An antibody Fv against a dihydroneopterin aldolase/epimerase domain protein

The surface this antibody covers is made of helices and neighbouring loops, with a little strand at the edge, and it mixes aromatic side chains with charged and polar ones. It belongs to a dihydroneopterin aldolase/epimerase domain-containing protein from Oxalobacteraceae, and the sequence may be just one domain of that protein.

Target sequence: MDTRVISWTIEVADINTQLRVGIWDHEREFQPIRINLSLRAIAPAFPDTIEDCLNYQPICRWITEEWPKQPHTPLLETKMRELMTFVFNFDARVEWVDLAISKPTAISEAYGVGIRMALSRADFEVAFRQSVVAPSVVRHLNNAVLSL

Starting Fv: VH: QVQLQQSDAELVKPGASVKISCKASGYLSTFYNTHWVKQKPEQGLEWIGYIFPLIGKTKYNEKFKGKATLTADKSSSTAYMQLNSLTSEDSAVYFCKMSLVDYWGQGTTLTVSS VL: DIVMTQSQKFMSTSLGNRVSVTCKASQNVRKRLAWFQQKPGQSPKTLIYSASRRVSGVPDRFTGSGSGTDFTLTINNVQSEDLAEYFCQQDFNEPLTFGGGTKLEIK

Folding the sequences together gives this model.
Amino acid sequence: MDTRVISWTIEVADINTQLRVGIWDHEREFQPIRINLSLRAIAPAFPDTIEDCLNYQPICRWITEEWPKQPHTPLLETKMRELMTFVFNFDARVEWVDLAISKPTAISEAYGVGIRMALSRADFEVAFRQSVVAPSVVRHLNNAVLSL
Amino acid sequence: QVQLQQSDAELVKPGASVKISCKASGYLSTFYNTHWVKQKPEQGLEWIGYIFPLIGKTKYNEKFKGKATLTADKSSSTAYMQLNSLTSEDSAVYFCKMSLVDYWGQGTTLTVSS
Amino acid sequence: DIVMTQSQKFMSTSLGNRVSVTCKASQNVRKRLAWFQQKPGQSPKTLIYSASRRVSGVPDRFTGSGSGTDFTLTINNVQSEDLAEYFCQQDFNEPLTFGGGTKLEIK
């Protein structure tokens, strides 16, 4: 068996879902959310079977079908944490994730407003290793812009 | 803080099955893989496998395929390991552990005696 | 399977000394290596992850080093509570595998 491994990039461009996220009353209902996900995963240089490669379909299905079922969160950063954690824990071969989450309809003058984060597995573990904490308290004055 | 609470010690006869539980507390606990590890007295540690509760994804050490079955209940944040066709070689302490979180369960001692 | 080898099963030292526990992987595991401490009758406790990153609350006299195939856990200023068994583990490739352990004794 060829033991050479390299890092493959998987791109999930402009996948759309609906989430309950944000501090405003109307944001307790579903709103459109646009996701851009890029990840690097270790695989053999010459894959022989489907199992040699990371299957991205379950990730996409979870984003569109299951993630919307998670509870409402006031901050988009909480949704970022949820999806980052999901992707890294989905498969140990994931080395790096670049994730953008945006609200395409929050500001009519913008194509979308949101947040972006990129982490290596090592940095993800530092950032989130002691990360099982209660959801953030809603802060209307200081967090209003972040929730748009 | 996250805590992992495992079910109590078991004394069973050869040929039986047992189901060991591991309950996690804390936010996002279901977003982490639950690993299972076997330790025989005065011996090393063996990785059995893991389950990712959100999607039910499992991976097994080939040595434990057919011996162990991993399941999870997302609503209770509880992972389970069933061990089948027990023999004296299955007598050990079994630990659960969450990946990315520095917590091990307290261990469940399984004794298989004739 | 990636074999993790801890060549010394036993080590003896005196209080205040420096000891090094070694771990060798049969294949390159990059920095995907953890060190665990297990005291008699207790669950393992993670000391080091990602080869060199200390878990919060672990004394800074514990340091991890190495990458690829050769890894070292160094315990400076050994204390009586460091009497334990120490295991390495790789999580680079499945199955996840542990080293055989190194028992540290205080003489």

Every structure here, and every judgement that an edit strengthens, weakens or preserves binding, comes from computation rather than measurement. Binder residues carry HC or LC for the heavy or light chain, and unlabelled residues are the target's. Numbering is sequential along each chain. Each design edits the running best, which begins as the starting Fv.

The first design changes HC phenylalanine 31 to serine and HC valine 101 to tyrosine. HC Phe31, in CDR-H1, lies against Trp62, Gln70, Glu82, Thr85 and Phe86, and its backbone hydrogen-bonds to Asn89. HC Val101, in CDR-H3, only grazes Arg129 and Val132. Predicted affinity falls far below that of the running best. No reliable pose emerges, so there are no new contacts to read, and this design cannot tell the two edits apart.

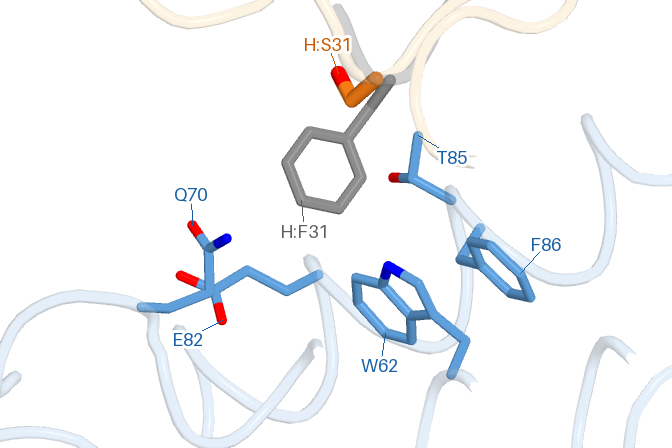
HC phenylalanine 31 to serine near Trp62, Thr85 and Phe86, with the old side chain gray, the new one orange and target residues blue. Each close-up shows one of several predicted models, with close polar atoms joined by dashes; the text counts only contacts that most of the models share.

The next design makes HC phenylalanine 31 to serine alone, removing the ring that lies against Trp62 and Phe86. The binder is predicted to underperform the running best by a wide margin, again without a dependable pose. This edit is therefore enough to do the damage. Serine can offer the same backbone hydrogen bond, so the likely loss is the ring's broad nonpolar contact.

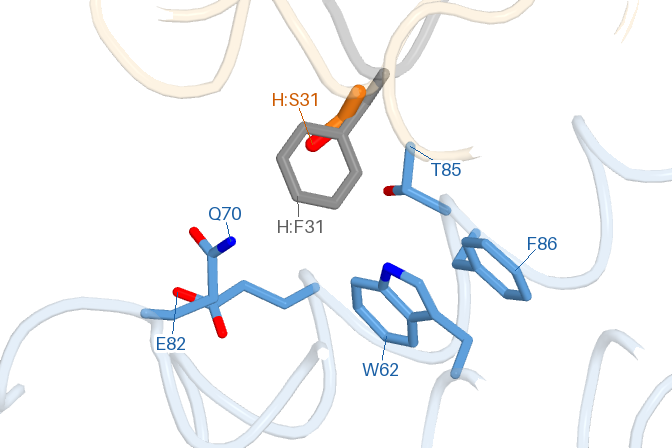
HC phenylalanine 31 to serine beside Trp62, Gln70, Glu82, Thr85 and Phe86.

Now take HC lysine 57 to valine with LC arginine 53 to phenylalanine. HC Lys57, in CDR-H2, forms a salt bridge with Asp91 and a hydrogen bond to the Phe90 backbone. LC Arg53, in CDR-L2, pairs with Asp123 and rests on Val126. The prediction is greatly reduced binding, and the complex cannot be modelled with confidence. Removing two positive charges that face acidic residues may be responsible, though neither edit is isolated.

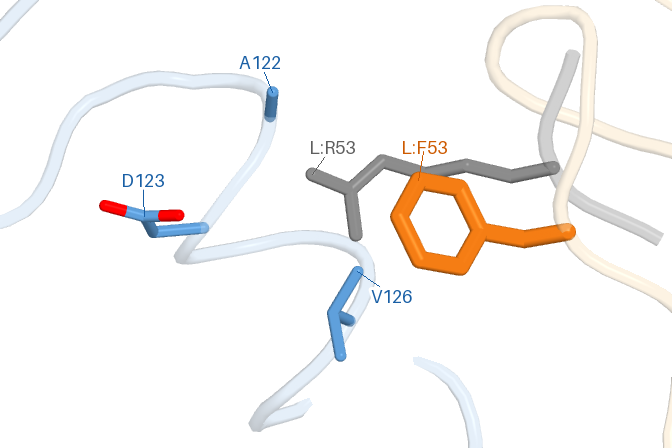
LC arginine 53 to phenylalanine near Ala122, Asp123 and Val126.

Another design combines HC tyrosine 50 to valine, HC aspartate 102 to glutamate and LC arginine 32 to tryptophan. The two HC residues just brush Phe90 and Arg129, respectively. LC Arg32, in CDR-L1, hydrogen-bonds to the Ala92 backbone and lies against Arg121 despite their like charges. Applied to the running best, these edits are predicted to disfavor binding strongly. The pose is uncertain, so we can only suspect that a rigid indole substitutes poorly for arginine's flexible reach.

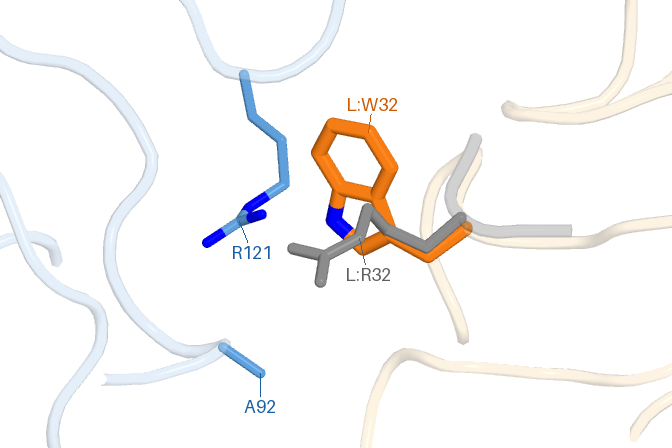
LC arginine 32 to tryptophan near Ala92 and Arg121, with the variant laid onto the earlier pose.

Next come HC tyrosine 27 to phenylalanine, HC asparagine 33 to glycine and LC arginine 32 to glycine. In CDR-H1, HC Tyr27 touches Thr78, Val133 and Pro135 and hydrogen-bonds to Glu82, while HC Asn33 bonds to the Asn89 backbone. LC Arg32 reaches the Ala92 backbone. Swapped into the running best, the edits severely impair predicted binding and leave no trustworthy pose. Each removes a hydrogen-bonding group, and the glycines may also loosen their loops.

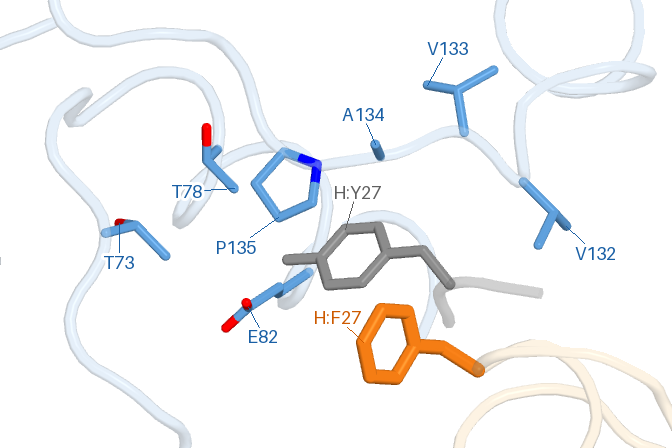
HC tyrosine 27 to phenylalanine near Thr78, Glu82, Val133 and Pro135, with the variant laid onto the earlier pose.

LC valine 55, in CDR-L2, scarcely touches Arg129. If we change it to alanine, we see about the same predicted binding, and the running best stands. The alanine makes no lasting contact, so the position seems peripheral. The salt bridge from LC Arg53 to Asp123 also disappears, which suggests it is dispensable.

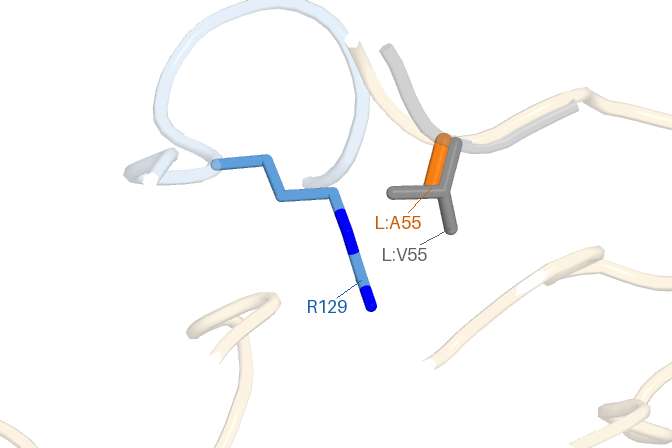
LC valine 55 to alanine beside Arg129.

The following design changes HC valine 101 to threonine, at the CDR-H3 position that grazes Arg129 and Val132. Predicted affinity increases, and this becomes the running best. HC Thr101 makes a backbone hydrogen bond to Arg129. Elsewhere, HC Asn33 engages Asn89 more closely and HC Ser99 gains a hydrogen bond to it. Threonine keeps valine's shape but trades a methyl for a hydroxyl. Since the new bond uses the backbone, the side chain probably helps indirectly, by letting the loop settle against polar neighbours.

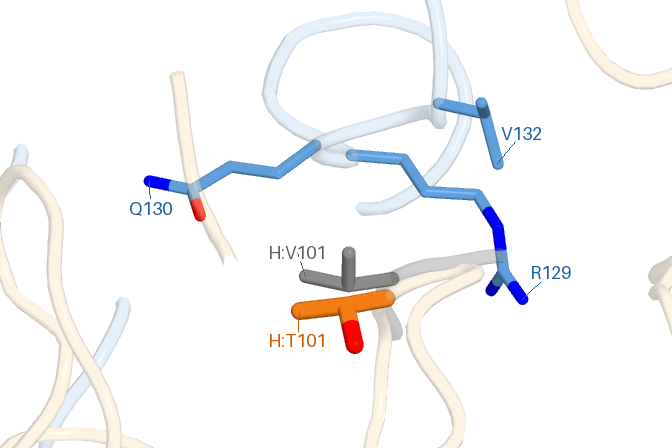
HC valine 101 to threonine near Arg129, Gln130 and Val132.

On that background come HC tyrosine 27 to methionine, HC phenylalanine 52 to asparagine and LC arginine 32 to histidine. HC Tyr27 now rests on Thr78 and Arg81, HC Phe52 in CDR-H2 covers Phe86, Asn89 and Phe90, and LC Arg32 still meets Ala92 and Arg121. The binder is predicted to perform far worse than the running best, with no credible pose. A polar asparagine may suit the two target phenylalanines poorly, and histidine lacks arginine's reach, but the effects cannot be separated.

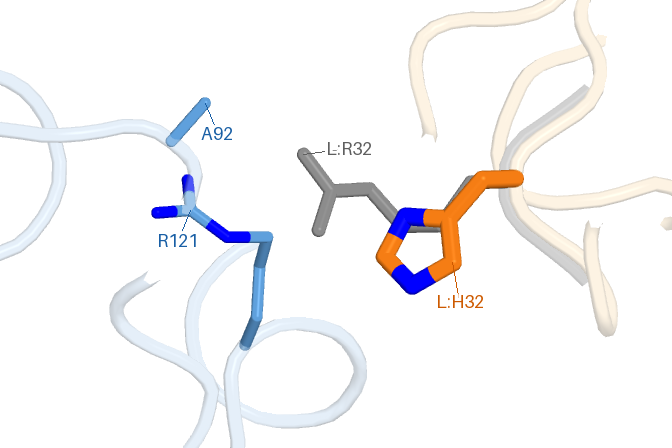
LC arginine 32 to histidine near Ala92 and Arg121, with the variant laid onto the earlier pose.

Consider LC serine 56 to threonine, at a CDR-L2 position with no consistent target contact. The predicted call is essentially no change in binding, and the edit is not kept. Threonine finds no partner either, so its extra methyl presumably sits in solvent.

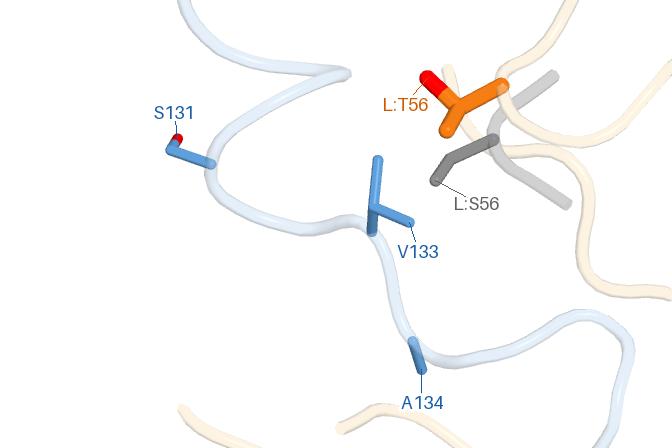
LC serine 56 to threonine, shown with Ser131, Val133 and Ala134.

The next design pairs HC leucine 100 to phenylalanine with LC glutamate 94 to tyrosine. HC Leu100, in CDR-H3, sits against Phe88, Phe124 and Glu125, while LC Glu94, in CDR-L3, has no regular partner. Applied to the running best, the pair favors predicted binding, and both edits are carried forward. HC Phe100 keeps the leucine's contacts, extends to Asn89 and Arg121, and forms a backbone-to-backbone hydrogen bond with Gln130. LC Tyr94 rests on Ala92 and bonds to its backbone. HC Ser99 loses its bond to Asn89, but LC Asp91 no longer crowds the like-charged Glu125. Better filling of an aromatic site and a new foothold on a loop could both contribute.

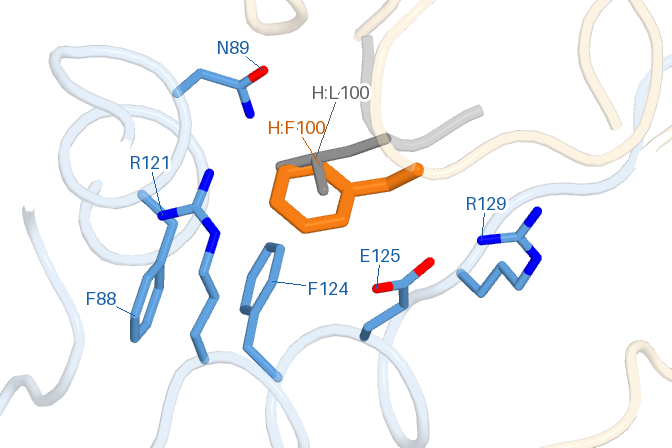
HC leucine 100 to phenylalanine among Phe88, Asn89, Arg121, Phe124 and Glu125.

Now change HC tyrosine 32 to serine. This CDR-H1 ring lies against Thr85, Asn89 and Gln130 and hydrogen-bonds to Gln130. Swapped into the running best, the edit impairs predicted binding. Serine only skims Thr85, Asn89 and Phe128, and neighbouring HC Phe31 loses contact with Phe86. The tyrosine probably both fills space and braces the loop, which a hydroxyl on a short side chain cannot do.

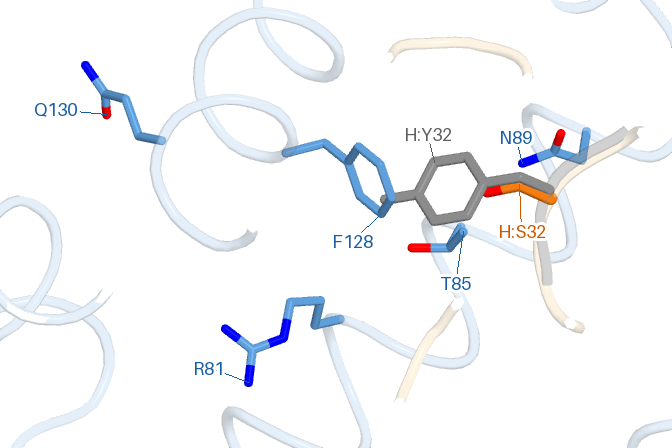
HC tyrosine 32 to serine near Thr85, Asn89, Phe128 and Gln130.

Another design makes HC phenylalanine 31 to threonine, HC lysine 57 to leucine and HC threonine 101 to tyrosine. The old residues respectively cover the Trp62 and Phe86 patch, engage Phe90 and Asp91, and contact Arg129 and Val132. If we introduce all three, we see much looser predicted binding. The pose shifts. HC Thr31 keeps most of the ring's partners but loses Gln70, HC Leu57 touches Pro58 and Phe90 without the lysine's polar bonds, and HC Tyr101 has no stable contact. HC Lys59 also approaches the like-charged Arg93. The penalty may be spread across these changes.

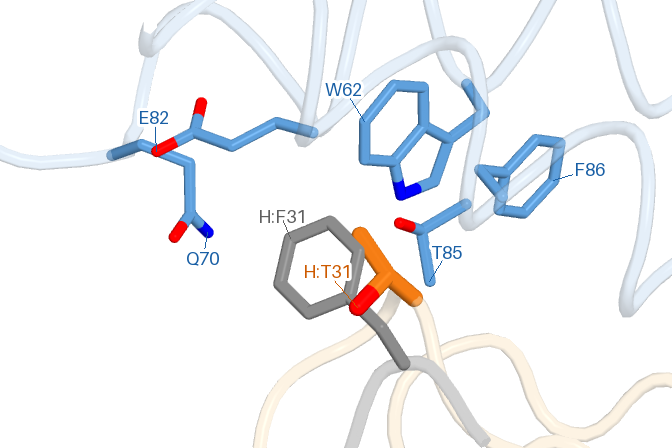
HC phenylalanine 31 to threonine near Trp62, Gln70, Glu82, Thr85 and Phe86.

Next are HC phenylalanine 52 to leucine, LC valine 55 to alanine and LC asparagine 93 to serine. HC Phe52 covers Phe86, Asn89 and Phe90, LC Val55 grazes Arg129, and LC Asn93 in CDR-L3 has no steady partner. Predicted affinity increases relative to the running best, and all three edits are kept. HC Leu52 holds Phe86 and Asn89 but releases Phe90, neither new LC residue makes a lasting contact, and HC Lys57 loses its salt bridge. These contacts do not explain the gain, although they suggest HC position 52 needs no aromatic ring.

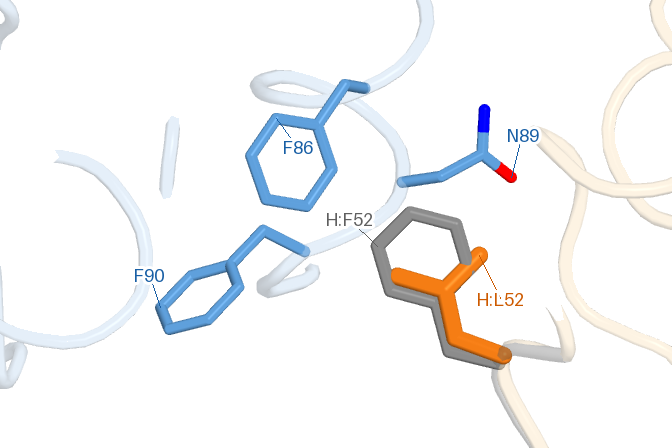
HC phenylalanine 52 to leucine near Phe86, Asn89 and Phe90.

The following design combines HC phenylalanine 100 to isoleucine, LC arginine 53 to glutamate and LC aspartate 91 to glycine. HC Phe100 fills the site around Phe88 and Phe124, LC Arg53 rests on Val126, and LC Asp91 in CDR-L3 brushes Ala92. The binder is predicted to fall far short of the running best. HC Ile100 retains only Phe124 and Glu125 and loses the backbone bond to Gln130. LC Glu53 hardly reaches Val126, and LC Gly91 has no steady contact. An underfilled site is a plausible cause, as is added negative charge near an acidic stretch of the target.

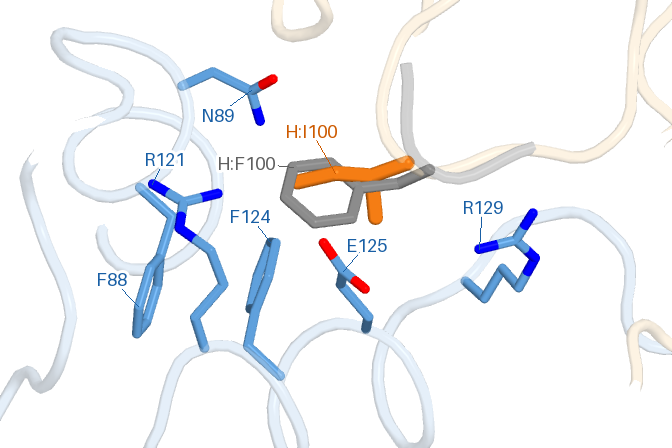
HC phenylalanine 100 to isoleucine among Phe88, Asn89, Arg121, Phe124 and Glu125.

Consider HC tyrosine 27 to arginine, HC phenylalanine 31 to valine and HC threonine 101 to serine. HC Tyr27 now touches Arg81 and Val133 through Pro135, HC Phe31 occupies its usual patch, and HC Thr101 bonds to Arg129. The predicted call is sharply reduced binding. HC Arg27 only brushes Thr78 and Gln130, and HC Val31 keeps just Thr85 and the backbone bond to Asn89. HC Leu54 also loses Phe86. HC Ser101 preserves the Arg129 bond and touches Gln130, so the two lost rings are the likelier cause.

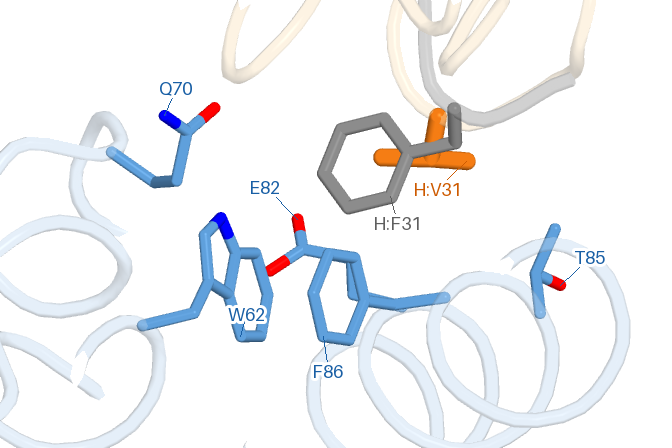
HC phenylalanine 31 to valine near Trp62, Gln70, Glu82, Thr85 and Phe86.

Now take HC phenylalanine 31 to histidine, LC tyrosine 49 to phenylalanine and LC aspartate 91 to tryptophan. HC Phe31 lies against Trp62, Phe86 and their neighbours, the framework residue LC Tyr49 against Glu125 and Arg129, and LC Asp91 lightly against Ala92. Applied to the running best, the edits disfavor predicted binding. HC His31 keeps Glu82, Thr85 and the bond to Asn89 but loses Trp62, Gln70 and Phe86. LC Phe49 keeps the tyrosine's contacts. LC Trp91 reaches Arg121 and Glu125, while LC Arg32 loses Arg121 and LC Tyr94 its hydrogen bond. Histidine may be too small and polar for its patch, and tryptophan may crowd its neighbours.

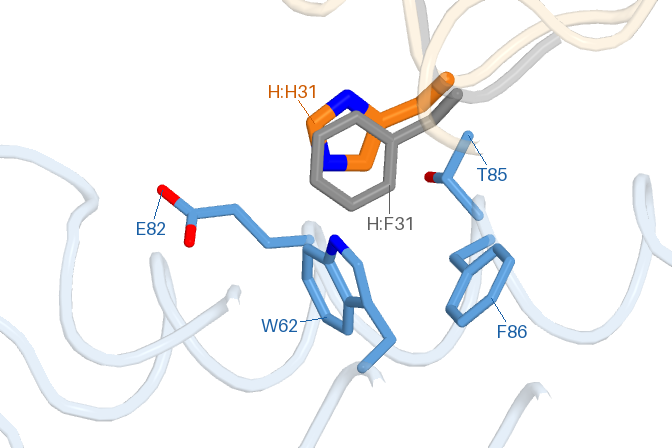
HC phenylalanine 31 to histidine near Trp62, Glu82, Thr85 and Phe86, with the old binder laid onto the new pose.

The best design overall carries HC phenylalanine 52 to leucine, HC leucine 100 to phenylalanine, HC valine 101 to threonine, LC valine 55 to alanine, LC asparagine 93 to serine and LC glutamate 94 to tyrosine. It is predicted to bind far better than the start, with a confidently modelled interface.

Final Fv: VH: QVQLQQSDAELVKPGASVKISCKASGYLSTFYNTHWVKQKPEQGLEWIGYILPLIGKTKYNEKFKGKATLTADKSSSTAYMQLNSLTSEDSAVYFCKMSFTDYWGQGTTLTVSS VL: DIVMTQSQKFMSTSLGNRVSVTCKASQNVRKRLAWFQQKPGQSPKTLIYSASRRASGVPDRFTGSGSGTDFTLTINNVQSEDLAEYFCQQDFSYPLTFGGGTKLEIK

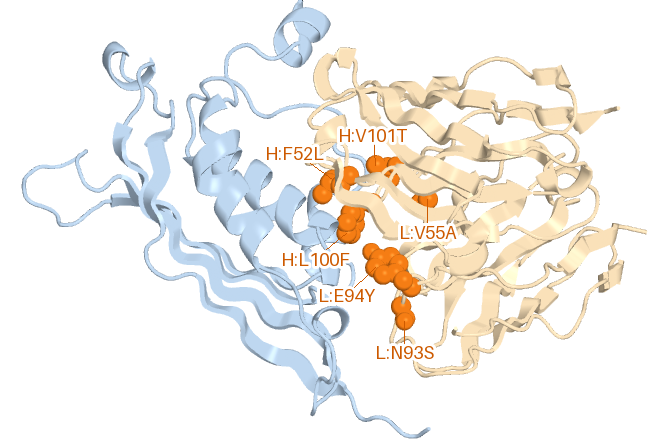
The final complex, with the target pale blue, the binder pale orange and side chains that differ from the start as orange spheres.

The predictions favor large nonpolar side chains over this target's aromatic patches. The clearest case is HC Phe31 against Trp62 and Phe86, supported by HC Tyr32 and by aliphatic residues at HC 52, 54 and 55. HC Phe100 against Phe88 and Phe124 appears to be a second anchor, though it is never edited alone. Around these, the models favor hydrogen bonds: HC Asn33 to Asn89, a compact threonine at HC 101 whose backbone meets Arg129, and LC Arg32 and LC Tyr94 to the Ala92 backbone. LC positions 55 and 56 tolerate small changes, and the salt bridges to Asp91 and Asp123 seem optional.

The predictions argue against shrinking the rings at HC 31 and 32. On weaker evidence, since the edits come in groups, they also disfavor tyrosine at HC 101, isoleucine at HC 100, and replacing HC Tyr27, HC Lys57, LC Arg32 or LC Arg53.